The target is N-acetylglutamate synthase, or possibly one domain of it: MNIASLLSTRTTRAFRPGHFTPLLIRRTMSLYDGRVFGSAANTANGEVGADTRFYYHQDGKIVWAEYSGGSIVRGYLIATVQADDSLDMRYEHVNKEGELMTGRCHSTPEKLEDGRLRMHEKWQWTSGDQSAGESTLEEVKA

The starting design is a 72-residue minibinder: GFREAVLDIMQAVRDRMAQADAALAKMLEPAQNAEGLSEEEKEEKKEKYRGQYRAVMRQLQNKLERLSALLQ

Predicted structure:
């Protein structure tokens, strides 16, 4: 279903006020959409490893991703894009030990010379021992 | 069955221990080679990472021992 179709059924101002406002998640830039990241580094208390892959998506200021690989069976994250392009993120995954892990992360982009992104992440578990850590993700090469 | 499931989880724990070893190595190397830090600052950063590593390895070793006990 396209947005234009919905708006055409709702665009007559003749029965104002209370007219529907279109979805206002603005698409000003799509910095993250379609990018695939792998792990470059992680503190030892993290569960992301060399085989973990993150598939990023974006709509306006909303970013989300699915991830898996290594110790992680299935994971999802969602984030809002901040004024400086950083991400305020929440994540969750099930690991190969069968545990549900959750956490929060602040993720900051670095644009590499070839146009790929590297993400600098400061995270904290909200499950388990609730310890904090650091990681670096790097966009995989095509 | 039960025994096979426990063994699979024990292998997942061992794999995480190996991952923690590799993670520490990847964090220590840049910390040692940082040119803008004093030797004291480099050692503090490295000790922070080693502390995180020791804590997680203790947890994983304890878990491996508990899992092993289920097979006795």
């Amino acid at each position: 279903m396209n947005i234009a179709s919905l708006l055409s059924t709702r665009t007559t101002r003749a029965f104002r006020p209370g007219h529907f406002t279109p979805l206002l998640i603005r698409r000003t830039m799509s910095l993250y959409d379609g990018r695939v990241f792998g792990s470059a580094a992680n503190t030892a208390n993290g569960e992301v490893g060399a085989d973990t892959r993150f598939y990023y998506h974006q709509d306006g200021k909303i970013v989300w991703a699915e991830y898996s690989g290594g110790s992680i069976v299935r994971g999802y994250l969602i984030a809002t894009v901040q004024a400086d392009d950083s991400l305020d993120m929440r994540y969750e995954h099930v690991n190969k030990e069968g545990e549900l892990m959750t956490g929060r992360c602040h993720s900051t982009p670095e644009k590499l010379e070839d146009g790929r992104l590297r993400m600098h992440e400061k995270w904290q578990w909200t499950s388990g021992d609730q310890s904090a850590g650091e990681s670096t993700l790097e966009e995989v090469k095509a | 069955g039960f025994r096979e499931a426990v063994l699979d989880i024990m292998q997942a724990v061992r794999d995480r221990m190996a991952q923690a070893d590799a993670a520490l190595a990847k964090m220590l190397e840049p910390a040692q080679n940082a040119e803008g830090l004093s030797e004291e600052e480099k050692e503090e950063k490295k000790e922070k990472y080693r502390g995180q590593y020791r804590a997680v390895m203790r947890q994983l070793q304890n878990k491996l021992e508990r899992l092993s006990a289920l097979l006795q």

Two binder helices lie against the target's Thr43–Gly49 loop and the strand leading into it. They also reach a charged patch formed by the target's Lys96, Glu97 and Glu99, and a strand carrying its Ala132 and Glu134. Structures and binding changes here are all computed by a model, with nothing measured. Each step makes one or two swaps in the reference, the best design so far.

The first swap is Gln59Arg, in the second helix, where glutamine hydrogen-bonds to the target's Asp129. Predicted affinity is higher, and this becomes the reference. The arginine finds no lasting partner, but the binder's Arg16 gains a bond to the backbone of target Ala44, and its Met27 and Tyr49 settle against target Glu134. Positive charge may suit this acidic neighborhood.

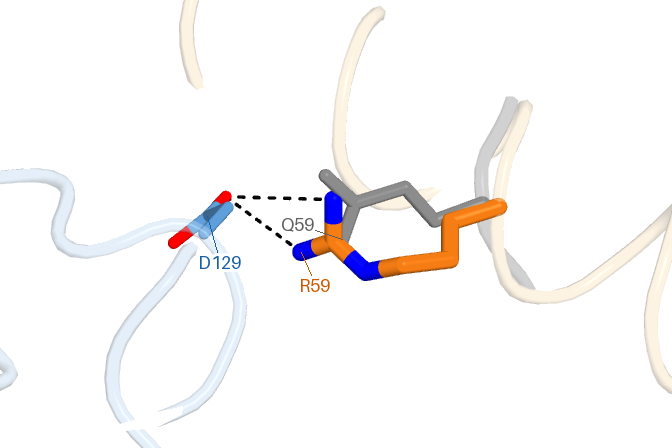
Gln59Arg near target Asp129, with the old side chain gray, the new one orange and the target blue. These views use one predicted model apiece and draw its polar contacts as dashes; only those that persist from model to model count as bonds in the text.

Ala12Gln replaces a first-helix alanine that rests on the target's Lys96. Predicted affinity is far lower, so alanine stays. The model cannot place this variant reliably, perhaps because glutamine needs more room than the spot offers.

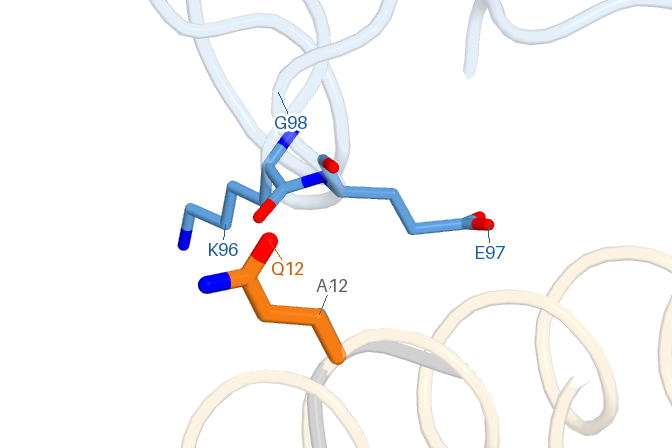
Ala12Gln, overlaid on the earlier pose, with target Lys96, Glu97 and Gly98.

Next, Tyr53Asn comes with Lys63Arg. The tyrosine touches target Ala44, while the lysine forms salt bridges with target Glu97 and Glu99. The pair lowers predicted affinity and is dropped. Asn53 still touches Ala44, but Arg63 bridges only to Glu97. Losing the Glu99 bridge may matter, though either swap could be responsible.

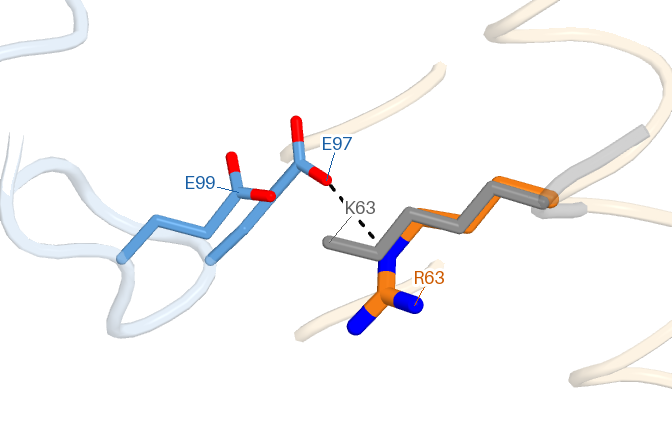
Lys63Arg beside target Glu97 and Glu99.

Arg16Lys changes the residue that hydrogen-bonds to the target backbone at Ala44 and Gly46. Modelled affinity is much lower, and arginine remains. No dependable pose emerges. Since lysine keeps the charge, the loop probably needs arginine's reach and its spread of hydrogen-bond donors.

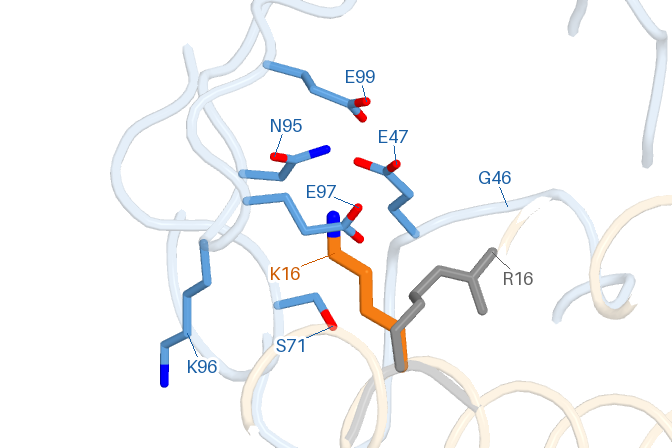
Arg16Lys, overlaid on the earlier pose, near target Gly46, Glu47, Ser71 and Glu97.

Ala12Phe and Lys26Met alter the alanine on target Lys96 and a lysine grazing target Ser39 and Ala40. Together they give far lower predicted affinity, and neither is kept. Phe12 still meets Lys96 and Met26 stays peripheral, but the binder's Gln19 loses its bond to target Ser71, and its Met27 leaves Glu134. The bulky ring may displace the helix, though its effect is not isolated.

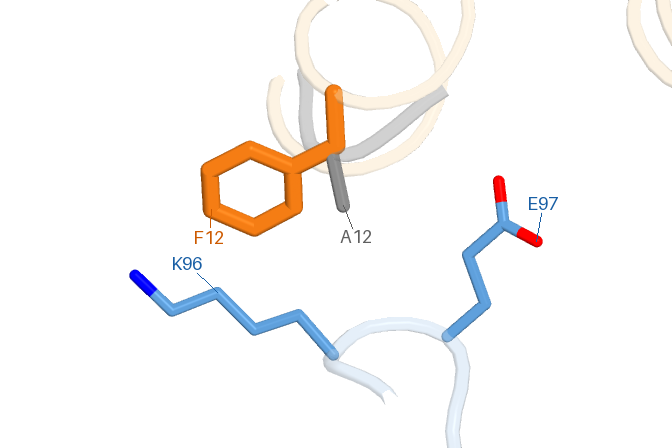
Ala12Phe beside target Lys96 and Glu97.

Arg59His revisits the arginine that has no regular target partner. Computed affinity comes out lower, so Arg59 stays. Histidine finds no partner either; binder Val56 gains contact with target Ala44, while Met27 loses Glu134. Arginine outdoes both glutamine and the mostly neutral histidine, which fits a longer-range electrostatic attraction.

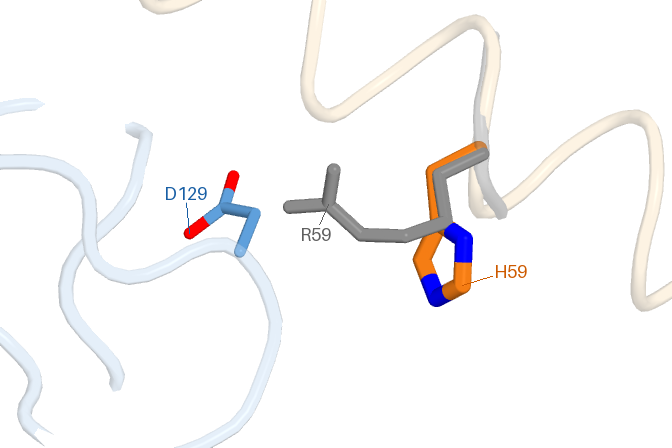
Arg59His near target Asp129.

Tyr49Arg removes a ring that lies against target Thr43 and Glu134 and hydrogen-bonds to the latter. The prediction is lower affinity, leaving the reference unchanged. Arginine only brushes Glu134, which also loses its contact with binder Met27 and its salt bridge with binder Lys48. The ring's packing seems more useful here than an opposite charge.

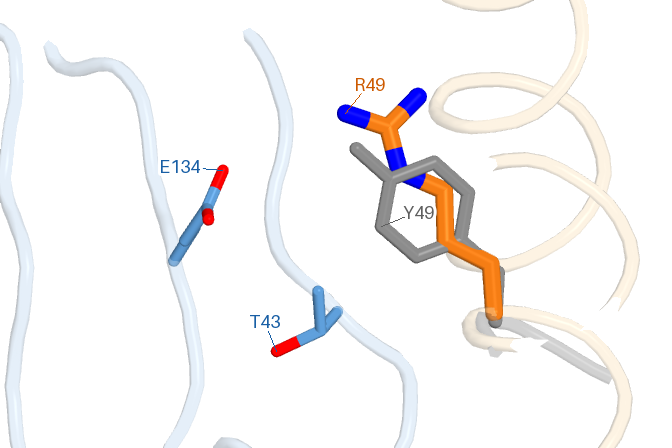
Tyr49Arg with target Thr43 and Glu134.

Arg16Ser is paired with Val56Leu, changing the arginine bonded to the target loop's backbone and a valine resting on target Asn45. Predicted affinity is far lower, and both are discarded. The binder's placement becomes uncertain. Serine is probably too short to replace arginine's bonds, although leucine may contribute to the loss.

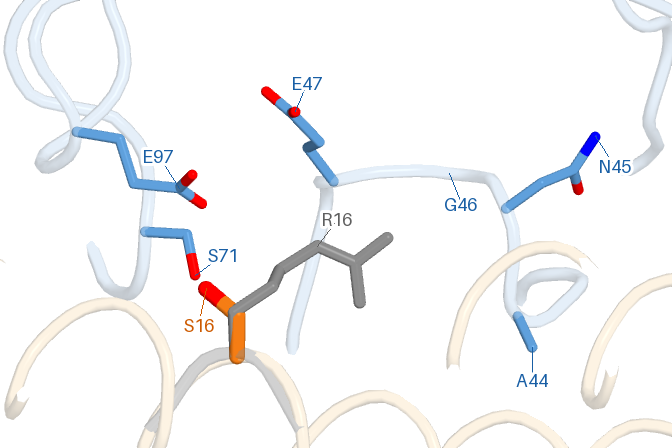
Arg16Ser, overlaid on the earlier pose, near target Ala44, Gly46, Glu47 and Glu97.

Ala23Gln lengthens a first-helix residue that only skims target Asn42, Thr43 and Ala44. Modelled affinity is higher, making this the new reference. Glutamine hydrogen-bonds to the backbone of Thr43 and Gly46 and leans on Ala44. Reaching the loop this way apparently outweighs the loss of binder Gln19's bond to Ser71.

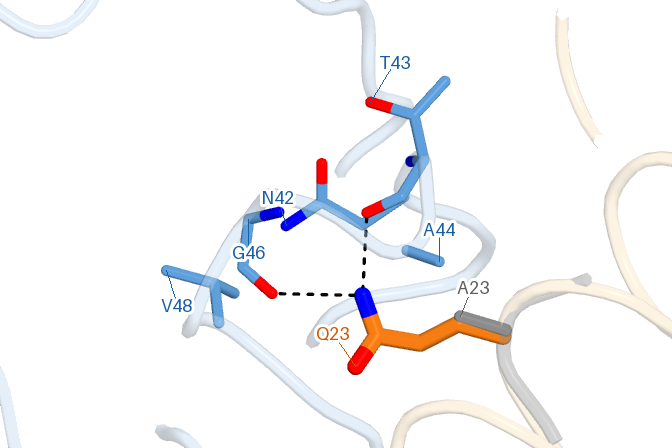
Ala23Gln among target Asn42, Thr43, Ala44, Gly46 and Val48.

Gln23Asn shortens that loop-binding glutamine, while Gln52Arg changes one that touches target Thr43 and Asn45 and bonds to the Ala132 backbone. The combination has much lower predicted affinity and is set aside. Asn23 shifts to target Asn42 and the Val48 backbone, Arg52 keeps its predecessor's contacts, and binder Met27 loses Glu134. This step alone cannot separate the two swaps.

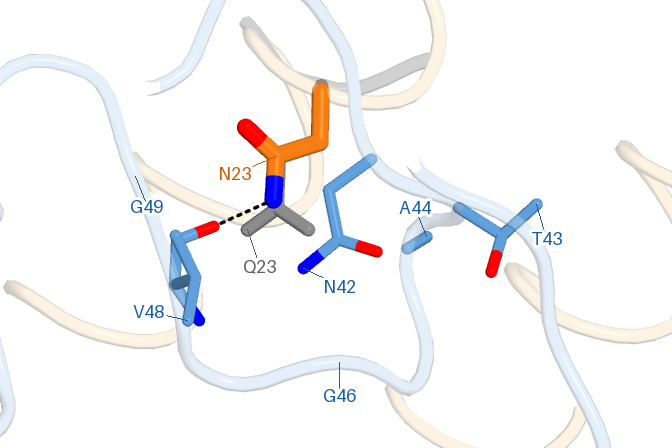
Gln23Asn with target Asn42, Thr43, Gly46 and Val48.

Gln52Leu and Val56Ser change that same second-helix glutamine and the valine on target Asn45. Expected affinity is lower, so neither carries forward. Leucine preserves the packing but cannot bond to Ala132. Serine bonds to the backbone of target Ala44 and Asn45, while binder Gln23 trades its backbone bonds for one to Val48. The new bonds may not repay those lost.

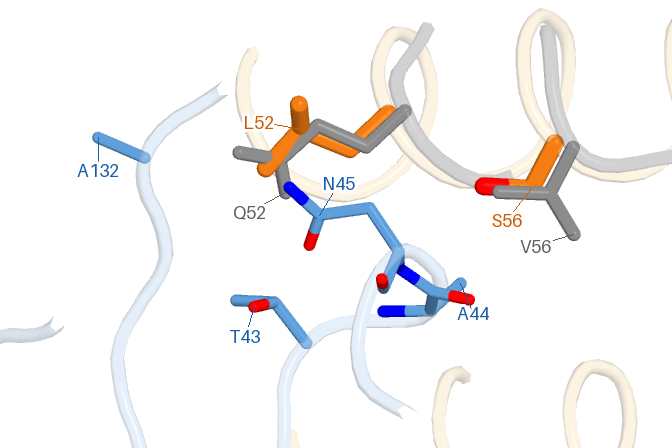
Gln52Leu and Val56Ser with target Thr43, Ala44, Asn45 and Ala132.

Met17Ala and Glu65Arg involve residues with no consistent hold on the target. Predicted affinity is about the same, and the reference stands. Neither replacement engages the target, which probably explains the tolerance.

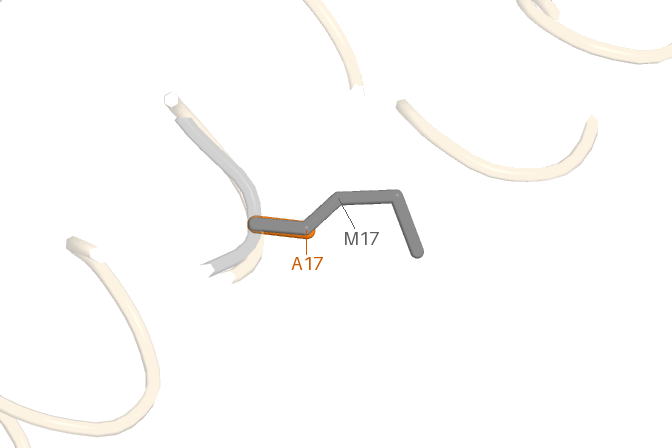
Met17Ala, with no target residue close enough to draw.

Lys26Ala trims the lysine that grazes target Ser39, Ala40, Ala41 and Ala50. Computed affinity hardly moves, and the swap is not adopted. Alanine sits against Ala41, suggesting that the long, charged side chain adds little here.

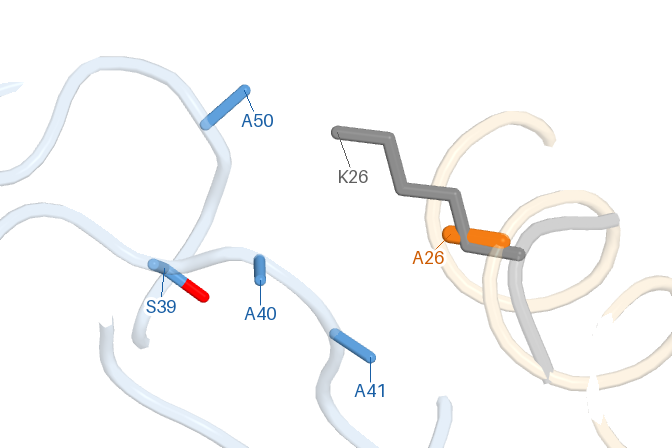
Lys26Ala near target Ser39, Ala40, Ala41 and Ala50.

Gln23Asn now comes alone, replacing the glutamine bonded to target Thr43 and Gly46. Predicted affinity is essentially unchanged, and Gln23 stays. Asparagine again touches target Asn42 and bonds to the Val48 backbone, apparently a fair exchange. That implicates Gln52Arg, alone or in combination, in the earlier large loss.

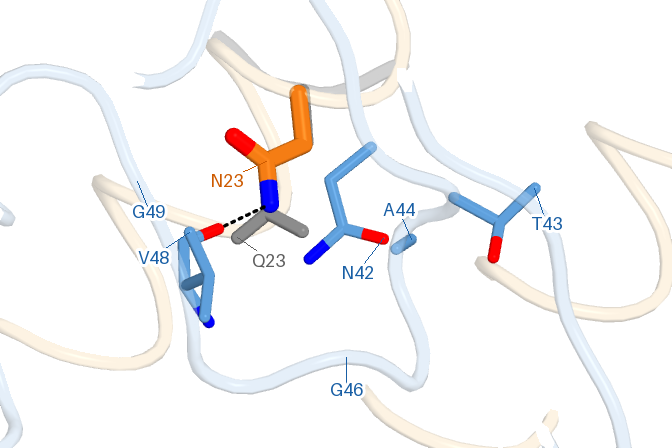
Gln23Asn beside target Asn42, Thr43, Gly46 and Val48.

Gln23His puts a ring in place of the same loop-bonding amide. Affinity is predicted to be far lower, so the reference holds. The model finds no convincing pose. A spot that accepts alanine, asparagine and glutamine may be unable to fit a rigid ring.

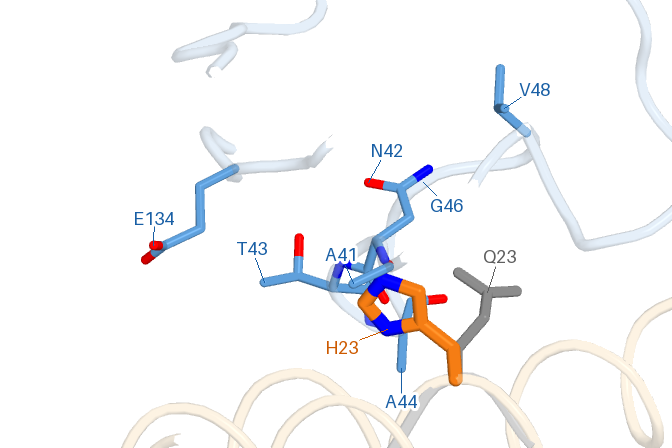
Gln23His, overlaid on the earlier pose, near target Asn42, Thr43, Ala44 and Gly46.

Asp8Glu and Pro30Ile change two first-helix residues that lack lasting target contacts. Predicted affinity is higher, and both join the reference. Glu8 has no regular partner, and Ile30 just brushes target Ala41. The binder's Lys26 now rests on Ala41, its Gln19 regains Ser71, and its Gln23 packs against Asn42 instead of Ala44. Removing proline may steady the helix, but neither swap can be credited alone.

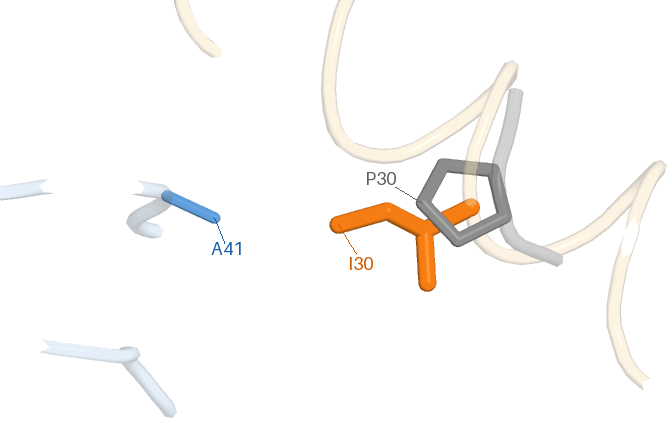
Pro30Ile beside target Ala41.

Val13Lys puts a charge where valine lies against target Glu97. The variant has lower modelled affinity and is left behind. Lysine forms a salt bridge with Glu97, but binder Gln19 loses Ser71, and binder Gln23 exchanges its Thr43 bond for one to Val48. Valine's compact packing may seat the helix better.

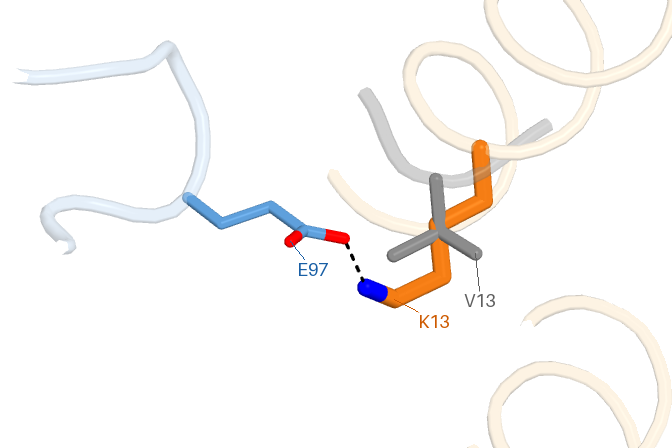
Val13Lys beside target Glu97.

The best design carries Asp8Glu, Ala23Gln, Pro30Ile and Gln59Arg, with a confidently modelled interface and far higher predicted affinity than the start: GFREAVLEIMQAVRDRMAQADAQLAKMLEIAQNAEGLSEEEKEEKKEKYRGQYRAVMRRLQNKLERLSALLQ

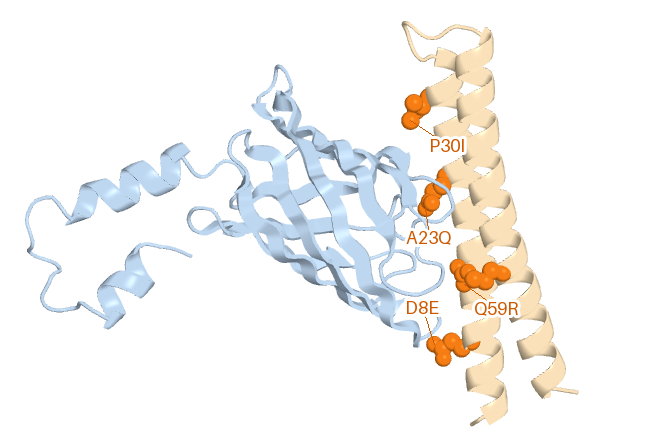
The final complex, with the target pale blue, the binder pale orange and the changed side chains as orange spheres.

The predictions favor a binder that hydrogen-bonds to the backbone of the target's Thr43–Gly49 loop, using Arg16, Gln19 and an amide at position 23, either glutamine or asparagine. They favor compact Ala12 and Val13 against target Lys96 and Glu97, and Tyr49 against Thr43 and Glu134. Binder Met27 also lies on Glu134, a contact missing from many variants with lower predicted affinity.

On the second helix, the predictions support keeping Gln52 for its bond to target Ala132, Tyr53 and Val56 for packing on the loop, and Lys63 for bridging Glu97 and Glu99, although these are only changed in pairs. Outside the direct contacts, they prefer arginine at 59 and the Glu8–Ile30 combination, while positions 17, 26 and 65 appear tolerant. They argue against bulk at 12, lysine at 13 or 16, histidine at 23, and arginine at 49 and probably 52: even beside the target's acidic residues, positive charge is no substitute for a side chain that fits.